# Nanobody design against tubulin-specific chaperone A

The target is tubulin-specific chaperone A: MASASDPKRQLHIKTGVLKRLSKEKVMYEKEVVDQSAKIDKMKAENKDEHDIKKQIEVLEESKIMIPDCKRRIKAAYNDLQTLVASTEADCADLVEFKNAKELLEKTVLED

The starting nanobody, numbered sequentially rather than by an antibody scheme: QWQLVESGGGLVQAGGSLRLSCTASGFTFSRANMGWYRQTAGNEREWVAFITRLGKTDYADSVKGRFTISRDNAKNTVYLQMNSLKPEDTAVYYCAAEEFPSPSSRTLVVYWGQGTPVTVSS

Predicted starting complex, target first:
Amino acid sequence: MASASDPKRQLHIKTGVLKRLSKEKVMYEKEVVDQSAKIDKMKAENKDEHDIKKQIEVLEESKIMIPDCKRRIKAAYNDLQTLVASTEADCADLVEFKNAKELLEKTVLED
Amino acid sequence: QWQLVESGGGLVQAGGSLRLSCTASGFTFSRANMGWYRQTAGNEREWVAFITRLGKTDYADSVKGRFTISRDNAKNTVYLQMNSLKPEDTAVYYCAAEEFPSPSSRTLVVYWGQGTPVTVSS
Repeated sequence: MASASDPKRQLHIKTGVLKRLSKEKVMYEKEVVDQSAKIDKMKAENKDEHDIKKQIEVLEESKIMIPDCKRRIKAAYNDLQTLVASTEADCADLVEFKNAKELLEKTVLED
Repeated sequence: QWQLVESGGGLVQAGGSLRLSCTASGFTFSRANMGWYRQTAGNEREWVAFITRLGKTDYADSVKGRFTISRDNAKNTVYLQMNSLKPEDTAVYYCAAEEFPSPSSRTLVVYWGQGTPVTVSS
């Protein structure tokens, strides 16, 4: 089965990868904000120190993932960009091509 | 020794439903993010659904509104409820677990199950 010759499916899949990673980064960023606020409130209410420490661990996990997401977004962006360039001649009128190109245009990479 | 074991796959008619299960052992399930992926012959694995350790969910556009991911930490199990199935959902479905990188390693570890085949006939 020659799946490597199916650019429509490849465009769909790689667009999905970049979109998922971008959503995942936003989700961890929101977790950092939400967990920070939760910890501040627990401290102000003199909650149990062990319970506060558990929430700090969750916060730190989310923080670690943001740089990881940025690296994976850059890799997925470059991969999709290469695919768009190599399929333009044959696929420019496909919805999958247009979606991939639109996502690349709206994705801002961090230096 | 970690292990992820999928079950619940099979043959179903279009419009039908299946519930996939994935039972985990050998790592702290409640602290892992869990996901479902699917693969057709000759293609890369396609992400389907994701559920975080905090219970937040997200879905690929192609399955949103039809599939639901959930988890039961007491049973170390993640589920994928698949409704309104279409022939294009035919694939081998894989469970995945993401163990967080430590500050010293900075390496995301992903564990994969062996897969459970799903066939949707028209």

All structures and binding outcomes described here are computed predictions, not measurements.

## CDR2 and CDR3

Round 1. It would seem that Lys56→Leu/Phe100→Met/Thr107→Val leaves predicted affinity for the target higher. In CDR2, Lys56 has no stable partner, whereas leucine lies against target Met27, Lys30 and Glu31, plausibly covering the nonpolar parts of their side chains. In CDR3, Met100 keeps the phenylalanine's contacts with target Glu61 and Met65, though not with Tyr28 in this model, and position 107 stays unengaged. Binder Thr52 also trades contact with target Met27 for a hydrogen bond to Glu31. No replacement can be credited alone, and all three enter the working design.

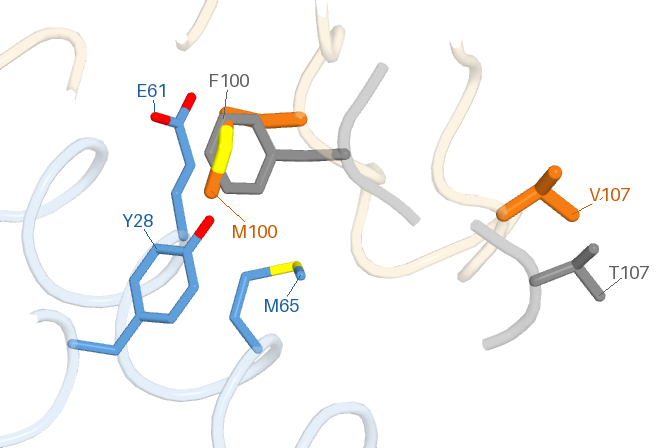
Phe100→Met/Thr107→Val with target Tyr28, Glu61 and Met65, showing old side chains in gray, new ones in orange and target residues in blue. Throughout, dashed lines are the polar contacts of just the one model drawn; some don't hold up in repeat predictions, and the text doesn't count them.

Round 2. When Arg53→Leu/Leu56→Phe is introduced, the complex is predicted to be far weaker. In the working design, Arg53 forms salt bridges with target Glu31 and Glu61 and hydrogen bonds to Ser62 and the Val58 backbone. Leucine can supply none of these, which is a likely cause, although the variant cannot be placed reliably and position 56 changes too. Neither replacement is kept.

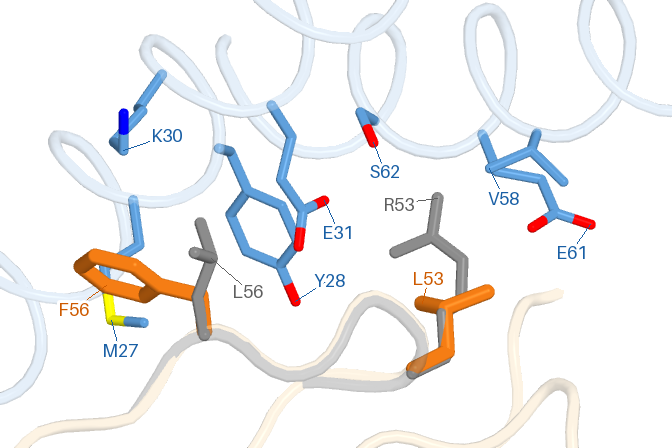
Arg53→Leu/Leu56→Phe laid onto the earlier pose, with target Met27, Lys30, Glu31, Val58, Glu61 and Ser62.

Round 3. With Leu54→Gly, the modelled binder underperforms the working design by a wide margin. Leu54 nestles against target Glu31, Gln35 and Val58, while glycine only grazes Glu31. Binder Trp47 also loses contact with target Lys23. This single replacement suggests that the leucine's nonpolar bulk matters, and glycine may also loosen the loop. Leu54 stays.

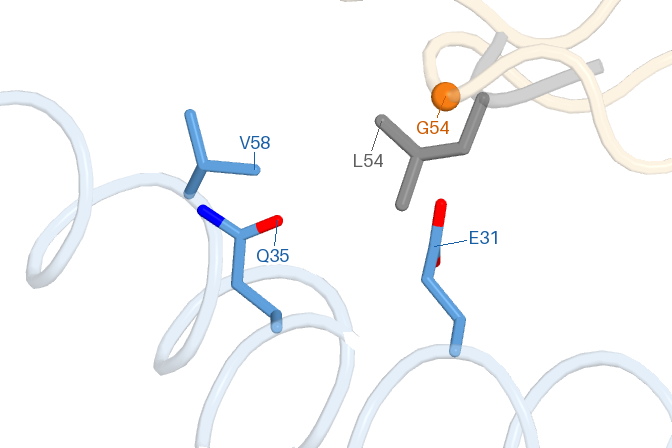
Leu54→Gly with target Glu31, Gln35 and Val58.

Round 4. Checked in silico, Thr57→Leu looks like a binder upgrade. Both threonine and leucine make only glancing contact with target Met27, so the contacts do not explain the gain. Leu57 joins the working design.

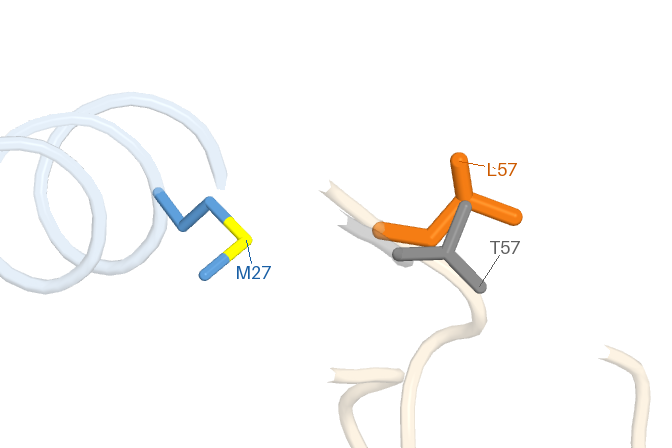
Thr57→Leu with target Met27.

Round 5. In the Leu54→Tyr/Tyr59→Phe variant, predicted recognition of the target is far poorer than in the working design. No dependable binding arrangement emerges. A tyrosine ring may fit badly where Leu54 meets target Glu31, Gln35 and Val58. Binder Tyr59 only brushes target Lys23, but the loss of its hydroxyl could also contribute. Both replacements are dropped.

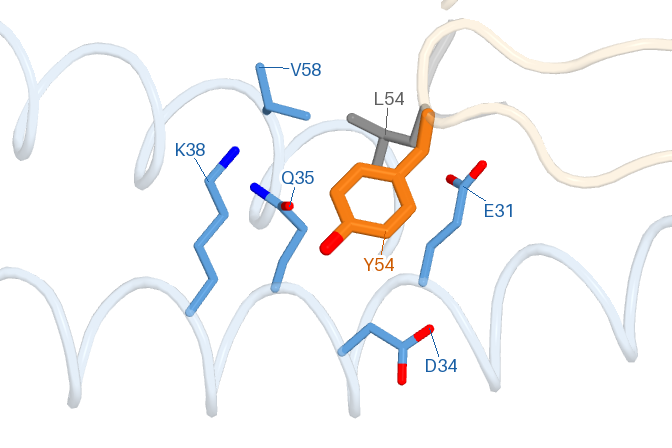
Leu54→Tyr laid onto the earlier pose, with target Glu31, Asp34, Gln35, Lys38 and Val58.

Round 6. Thr52→Leu/Leu54→Arg/Glu99→Ala in the binder is expected to lower affinity sharply. Leu52 reaches target Glu24 and Met27 but cannot make the threonine's hydrogen bond to Glu31. Arg54 still touches target Glu31 and gains a salt bridge to Asp34, yet gives up Gln35 and Val58. Position 99 has no lasting contact either way. In the framework, Glu46 switches from target His12 to Arg9, and binder Tyr37 leaves target Arg20. The new salt bridges apparently fail to offset the losses, and the working design stands.

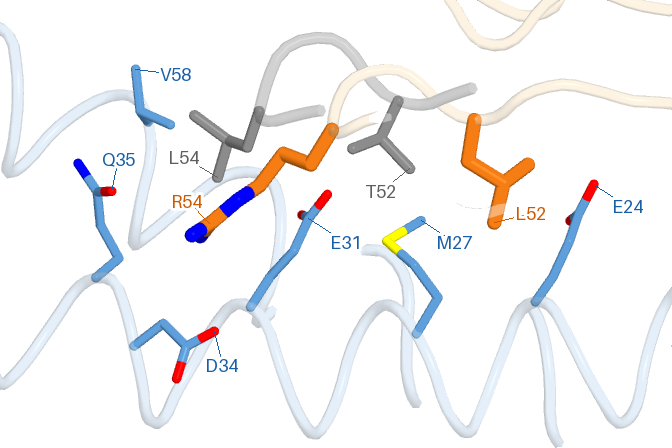
Thr52→Leu/Leu54→Arg with target Glu24, Met27, Glu31, Asp34, Gln35 and Val58.

## CDR3 at target Met65

Round 7. It would seem that Pro101→Gly/Leu108→Phe leaves computed affinity lower. Both original residues rest on target Met65. Phe108 keeps that contact and extends to target Asp68 and Arg72, but Gly101 disengages. Losing the proline's nonpolar ring and its restraint on the backbone may outweigh the longer reach of phenylalanine. The pair is set aside.

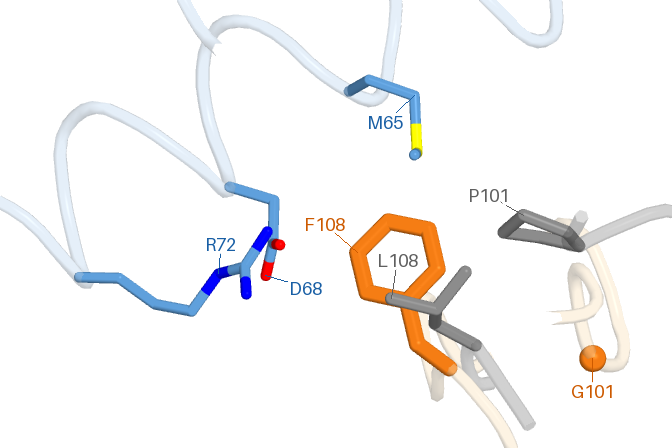
Pro101→Gly/Leu108→Phe with target Met65, Asp68 and Arg72.

## CDR1 and CDR2 around target Glu31 and Glu61

Round 8. When Arg31→Lys/Asn33→Phe/Arg53→Thr is introduced, the modelled complex is much weaker. Its geometry is too uncertain to read, leaving only the old contacts as a guide. Lysine could in principle preserve the salt bridge from binder Arg31 to target Glu61. Phenylalanine, however, cannot reproduce the hydrogen bond from binder Asn33 to target Tyr28, and threonine lacks the reach and charge behind the Arg53 network. None is carried forward.

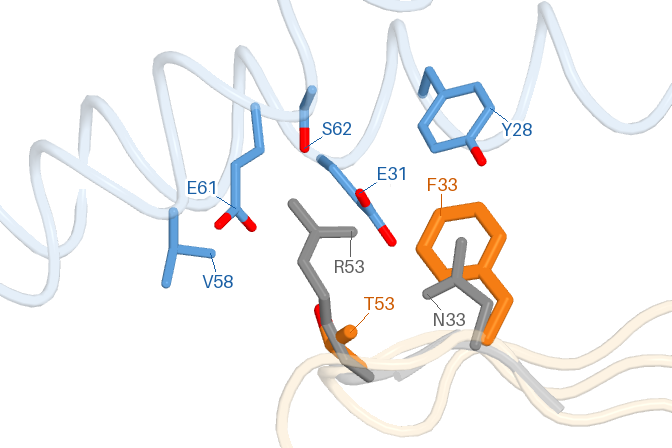
Asn33→Phe/Arg53→Thr laid onto the earlier pose, with target Tyr28, Glu31, Val58, Glu61 and Ser62.

Round 9. With Arg31→Leu/Leu56→Ile/Leu57→Phe, the binder is predicted to fall far short of the working design. Leu31 loses the salt bridge to target Glu61 and finds no substitute. Ile56 keeps the leucine's partners, and Phe57 still only skims target Met27. Elsewhere, binder Glu46 loses its hydrogen bond to target His12, and binder Asp58 sits less closely against target Lys23. The missing charge at position 31 is the most obvious suspect, though it is not isolated. The set is discarded.

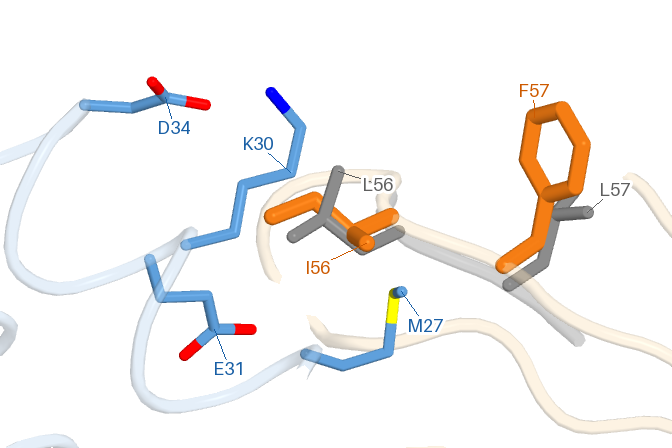
Leu56→Ile/Leu57→Phe with target Met27, Lys30, Glu31 and Asp34.

## The base of CDR3

Round 10. Checked in silico, Glu98→Arg/Glu99→Arg looks like an upgrade. Binder Glu98 lies near target Glu24, a like charge. Arg98 removes that pairing and leans on target Met65, although it now approaches another like charge, target Arg20. Position 99 remains without a steady partner. Added contact and a more positive loop facing several acidic target residues could both help, and binder Leu108 also picks up target Asp68. Both arginines enter the working design.

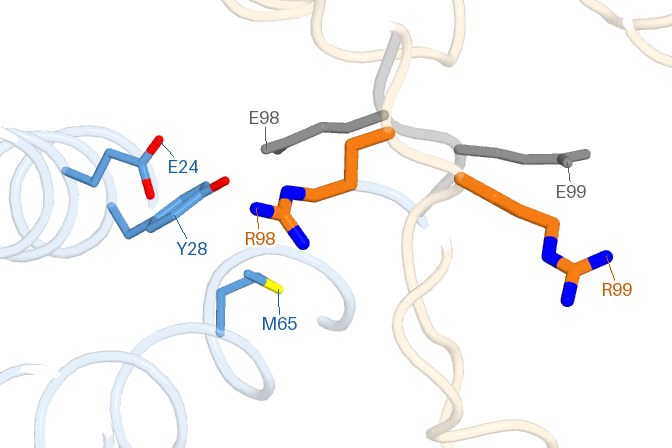
Glu98→Arg/Glu99→Arg with target Glu24, Tyr28 and Met65.

## The nonpolar contacts of CDR2 and CDR3

Round 11. In the Leu56→Phe variant, predicted recognition is about equal to that of the working design. The ring covers the same target residues as leucine, Met27, Lys30 and Glu31, so the extra bulk seems tolerated but unrewarded. This also points to Arg53→Leu as the likelier source of the loss in round 2. Leu56 is retained.

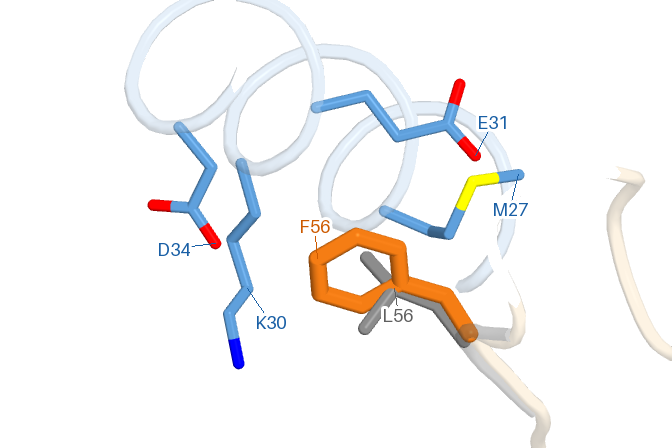
Leu56→Phe with target Met27, Lys30, Glu31 and Asp34.

Round 12. Leu54→Lys/Arg98→Leu/Met100→Phe is expected to reduce affinity greatly. Lys54 keeps target Glu31 and hydrogen bonds to Gln35, but it leaves Val58 and brings its charge near target Lys38. Leu98 gives up target Met65 for faint contact with Tyr28 and Arg72, while Phe100 exchanges target Tyr28 for Ile64. Binder Pro101 also comes away from target Ile64 and Met65. Poorer nonpolar contact in both loops, plus repulsion, could explain the result. The working design is unchanged.

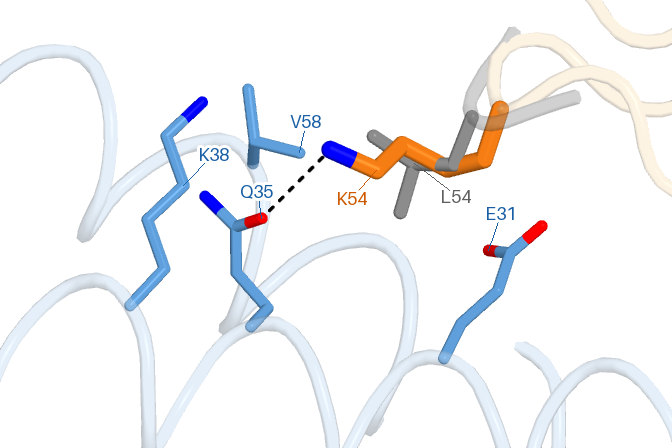
Leu54→Lys with target Glu31, Gln35, Lys38 and Val58.

## The target helices bearing Lys23 and Ile64

Round 13. It would seem that Asp58→Ile/Ser102→Thr/Arg106→Tyr leaves predicted affinity far lower. Binder Asp58 lies against target Lys23 and forms a salt bridge with it. In CDR3, Arg106 rests on target Ile64, which binder Ser102 just reaches. None of the new side chains holds a contact, and binder Trp47, Leu54 and Leu56 each lose a partner as well. The disruption spans both helices and cannot be assigned to one replacement. All are dropped.

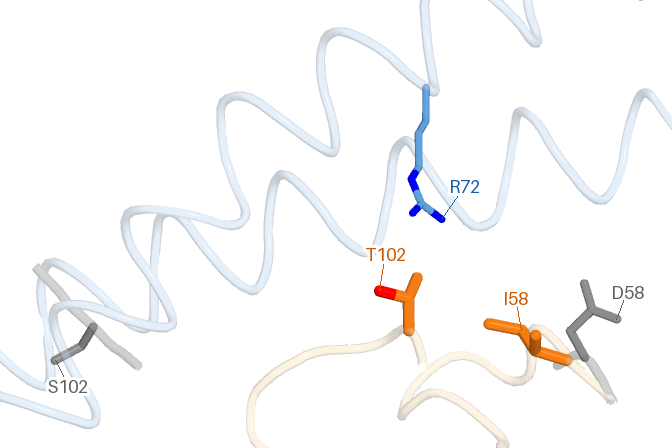
Asp58→Ile/Ser102→Thr, with the old binder laid onto the new pose and target Arg72 drawn.

Round 14. When Asn33→Tyr/Asp58→Gly/Arg98→Lys is introduced, the computed complex is far weaker. These positions lose their respective links to target Tyr28, Lys23 and Met65 and form no stable new ones. The nanobody shifts on the target, and its Phe50 and Thr52 lift away from target Met27. Removing several separate anchors together probably leaves too little to hold the original orientation. The variant is not adopted.

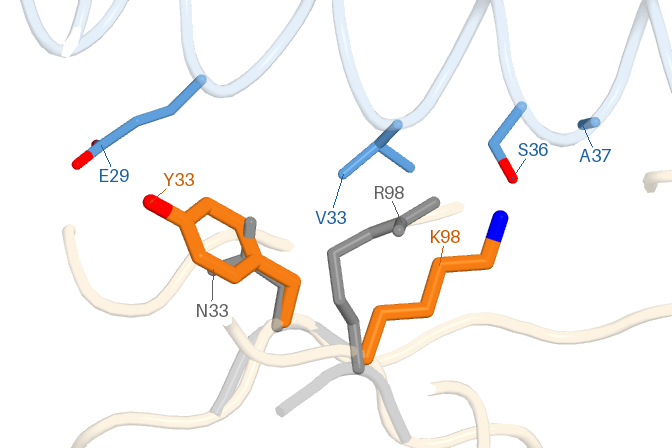
Asn33→Tyr/Arg98→Lys, with the old binder laid onto the new pose and target Glu29, Val33, Ser36 and Ala37 drawn.

Round 15. With Thr52→Leu/Met100→Phe, the modelled binder performs much like the working design. Leu52 keeps target Met27 and gains Tyr28, at the cost of the hydrogen bond to Glu31. Phe100 keeps target Glu61 and Met65 and swaps Tyr28 for Ile64. Binder Arg53 loses its salt bridge to target Glu31, so new nonpolar contacts may be balancing lost polar ones. Neither replacement therefore seems sufficient to explain the drops in rounds 6 and 12, both of which also remove Leu54. Thr52 and Met100 stay.

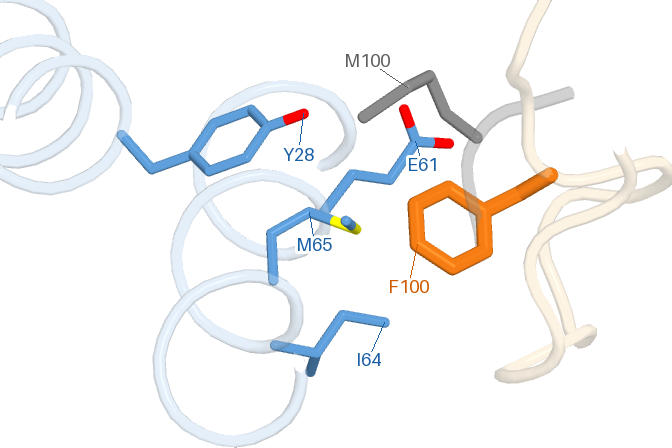
Met100→Phe with target Tyr28, Glu61, Ile64 and Met65.

Round 16. Checked in silico, Asp58→Pro looks like a severe downgrade. The variant finds no convincing position on the target. Proline removes the charge that pairs with target Lys23, consistent with the losses in the Ile58 and Gly58 variants. It may also distort the binder's strand, so charge and backbone effects cannot be separated. Asp58 is kept.

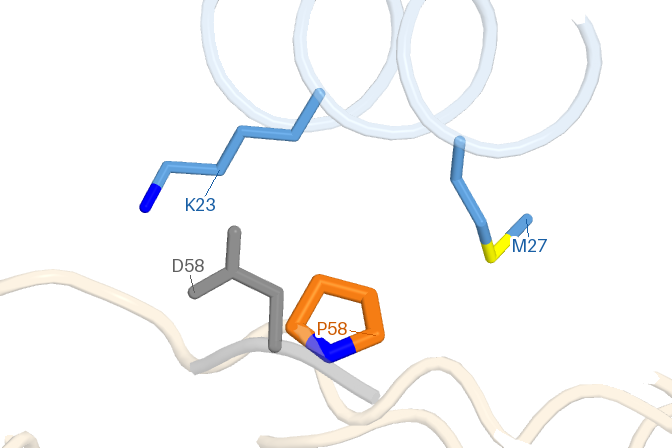
Asp58→Pro laid onto the earlier pose, with target Lys23 and Met27.

Round 17. In the Phe50→Leu/Pro101→Glu/Leu108→Ile variant, predicted recognition is much poorer than in the working design. Leu50 holds target Glu24 and Met27 but no longer reaches Lys23. Glu101 abandons target Ile64 and Met65, a nonpolar patch presumably ill suited to a carboxylate, while Ile108 keeps the leucine's contacts. Binder Thr52 and Asp58 also lose some close contact, and gains elsewhere do not appear to compensate. None of the replacements is kept.

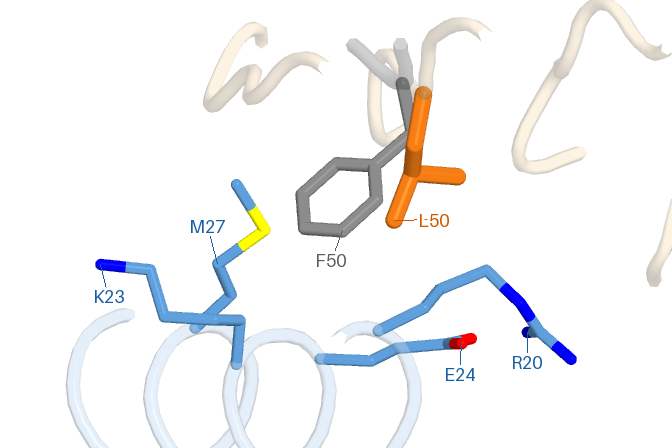
Phe50→Leu with target Arg20, Lys23, Glu24 and Met27.

## The whole interface

The best design overall is the working design from round 10, which is predicted to bind far better than the starting nanobody. It carries Lys56→Leu/Thr57→Leu/Glu98→Arg/Glu99→Arg/Phe100→Met/Thr107→Val.

Its sequence is: QWQLVESGGGLVQAGGSLRLSCTASGFTFSRANMGWYRQTAGNEREWVAFITRLGLLDYADSVKGRFTISRDNAKNTVYLQMNSLKPEDTAVYYCAARRMPSPSSRVLVVYWGQGTPVTVSS

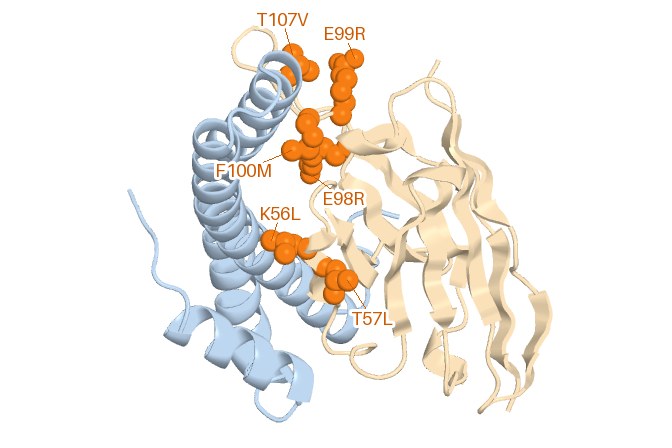
The final complex, with the target in pale blue, the binder in pale orange and side chains that differ from the start as orange spheres.

The predictions favor a binder that matches the charges along the target's helices. Binder Arg31 pairs with target Glu57 and Glu61, binder Arg53 with target Glu31 and Glu61, and binder Asp58 with target Lys23. A small polar Asn33 supplies a hydrogen bond to target Tyr28. Every variant altering these positions fares much worse, though usually with other replacements alongside. Framework contacts, including Trp47 on target Arg20 and Lys23, extend the interface but are not tested directly.

Between the charges, the models favor nonpolar cover: leucine at position 54 against target Val58, Phe50 and either leucine or phenylalanine at 56 over target Met27, and Met100, Pro101 and Leu108 around target Met65. They also prefer leucine to threonine at binder position 57, for no evident structural reason, and paired arginines to glutamates at 98 and 99. They argue against glycine or long charged side chains at 54, against removing the charge at 31, 53 or 58, and against giving up the proline at 101.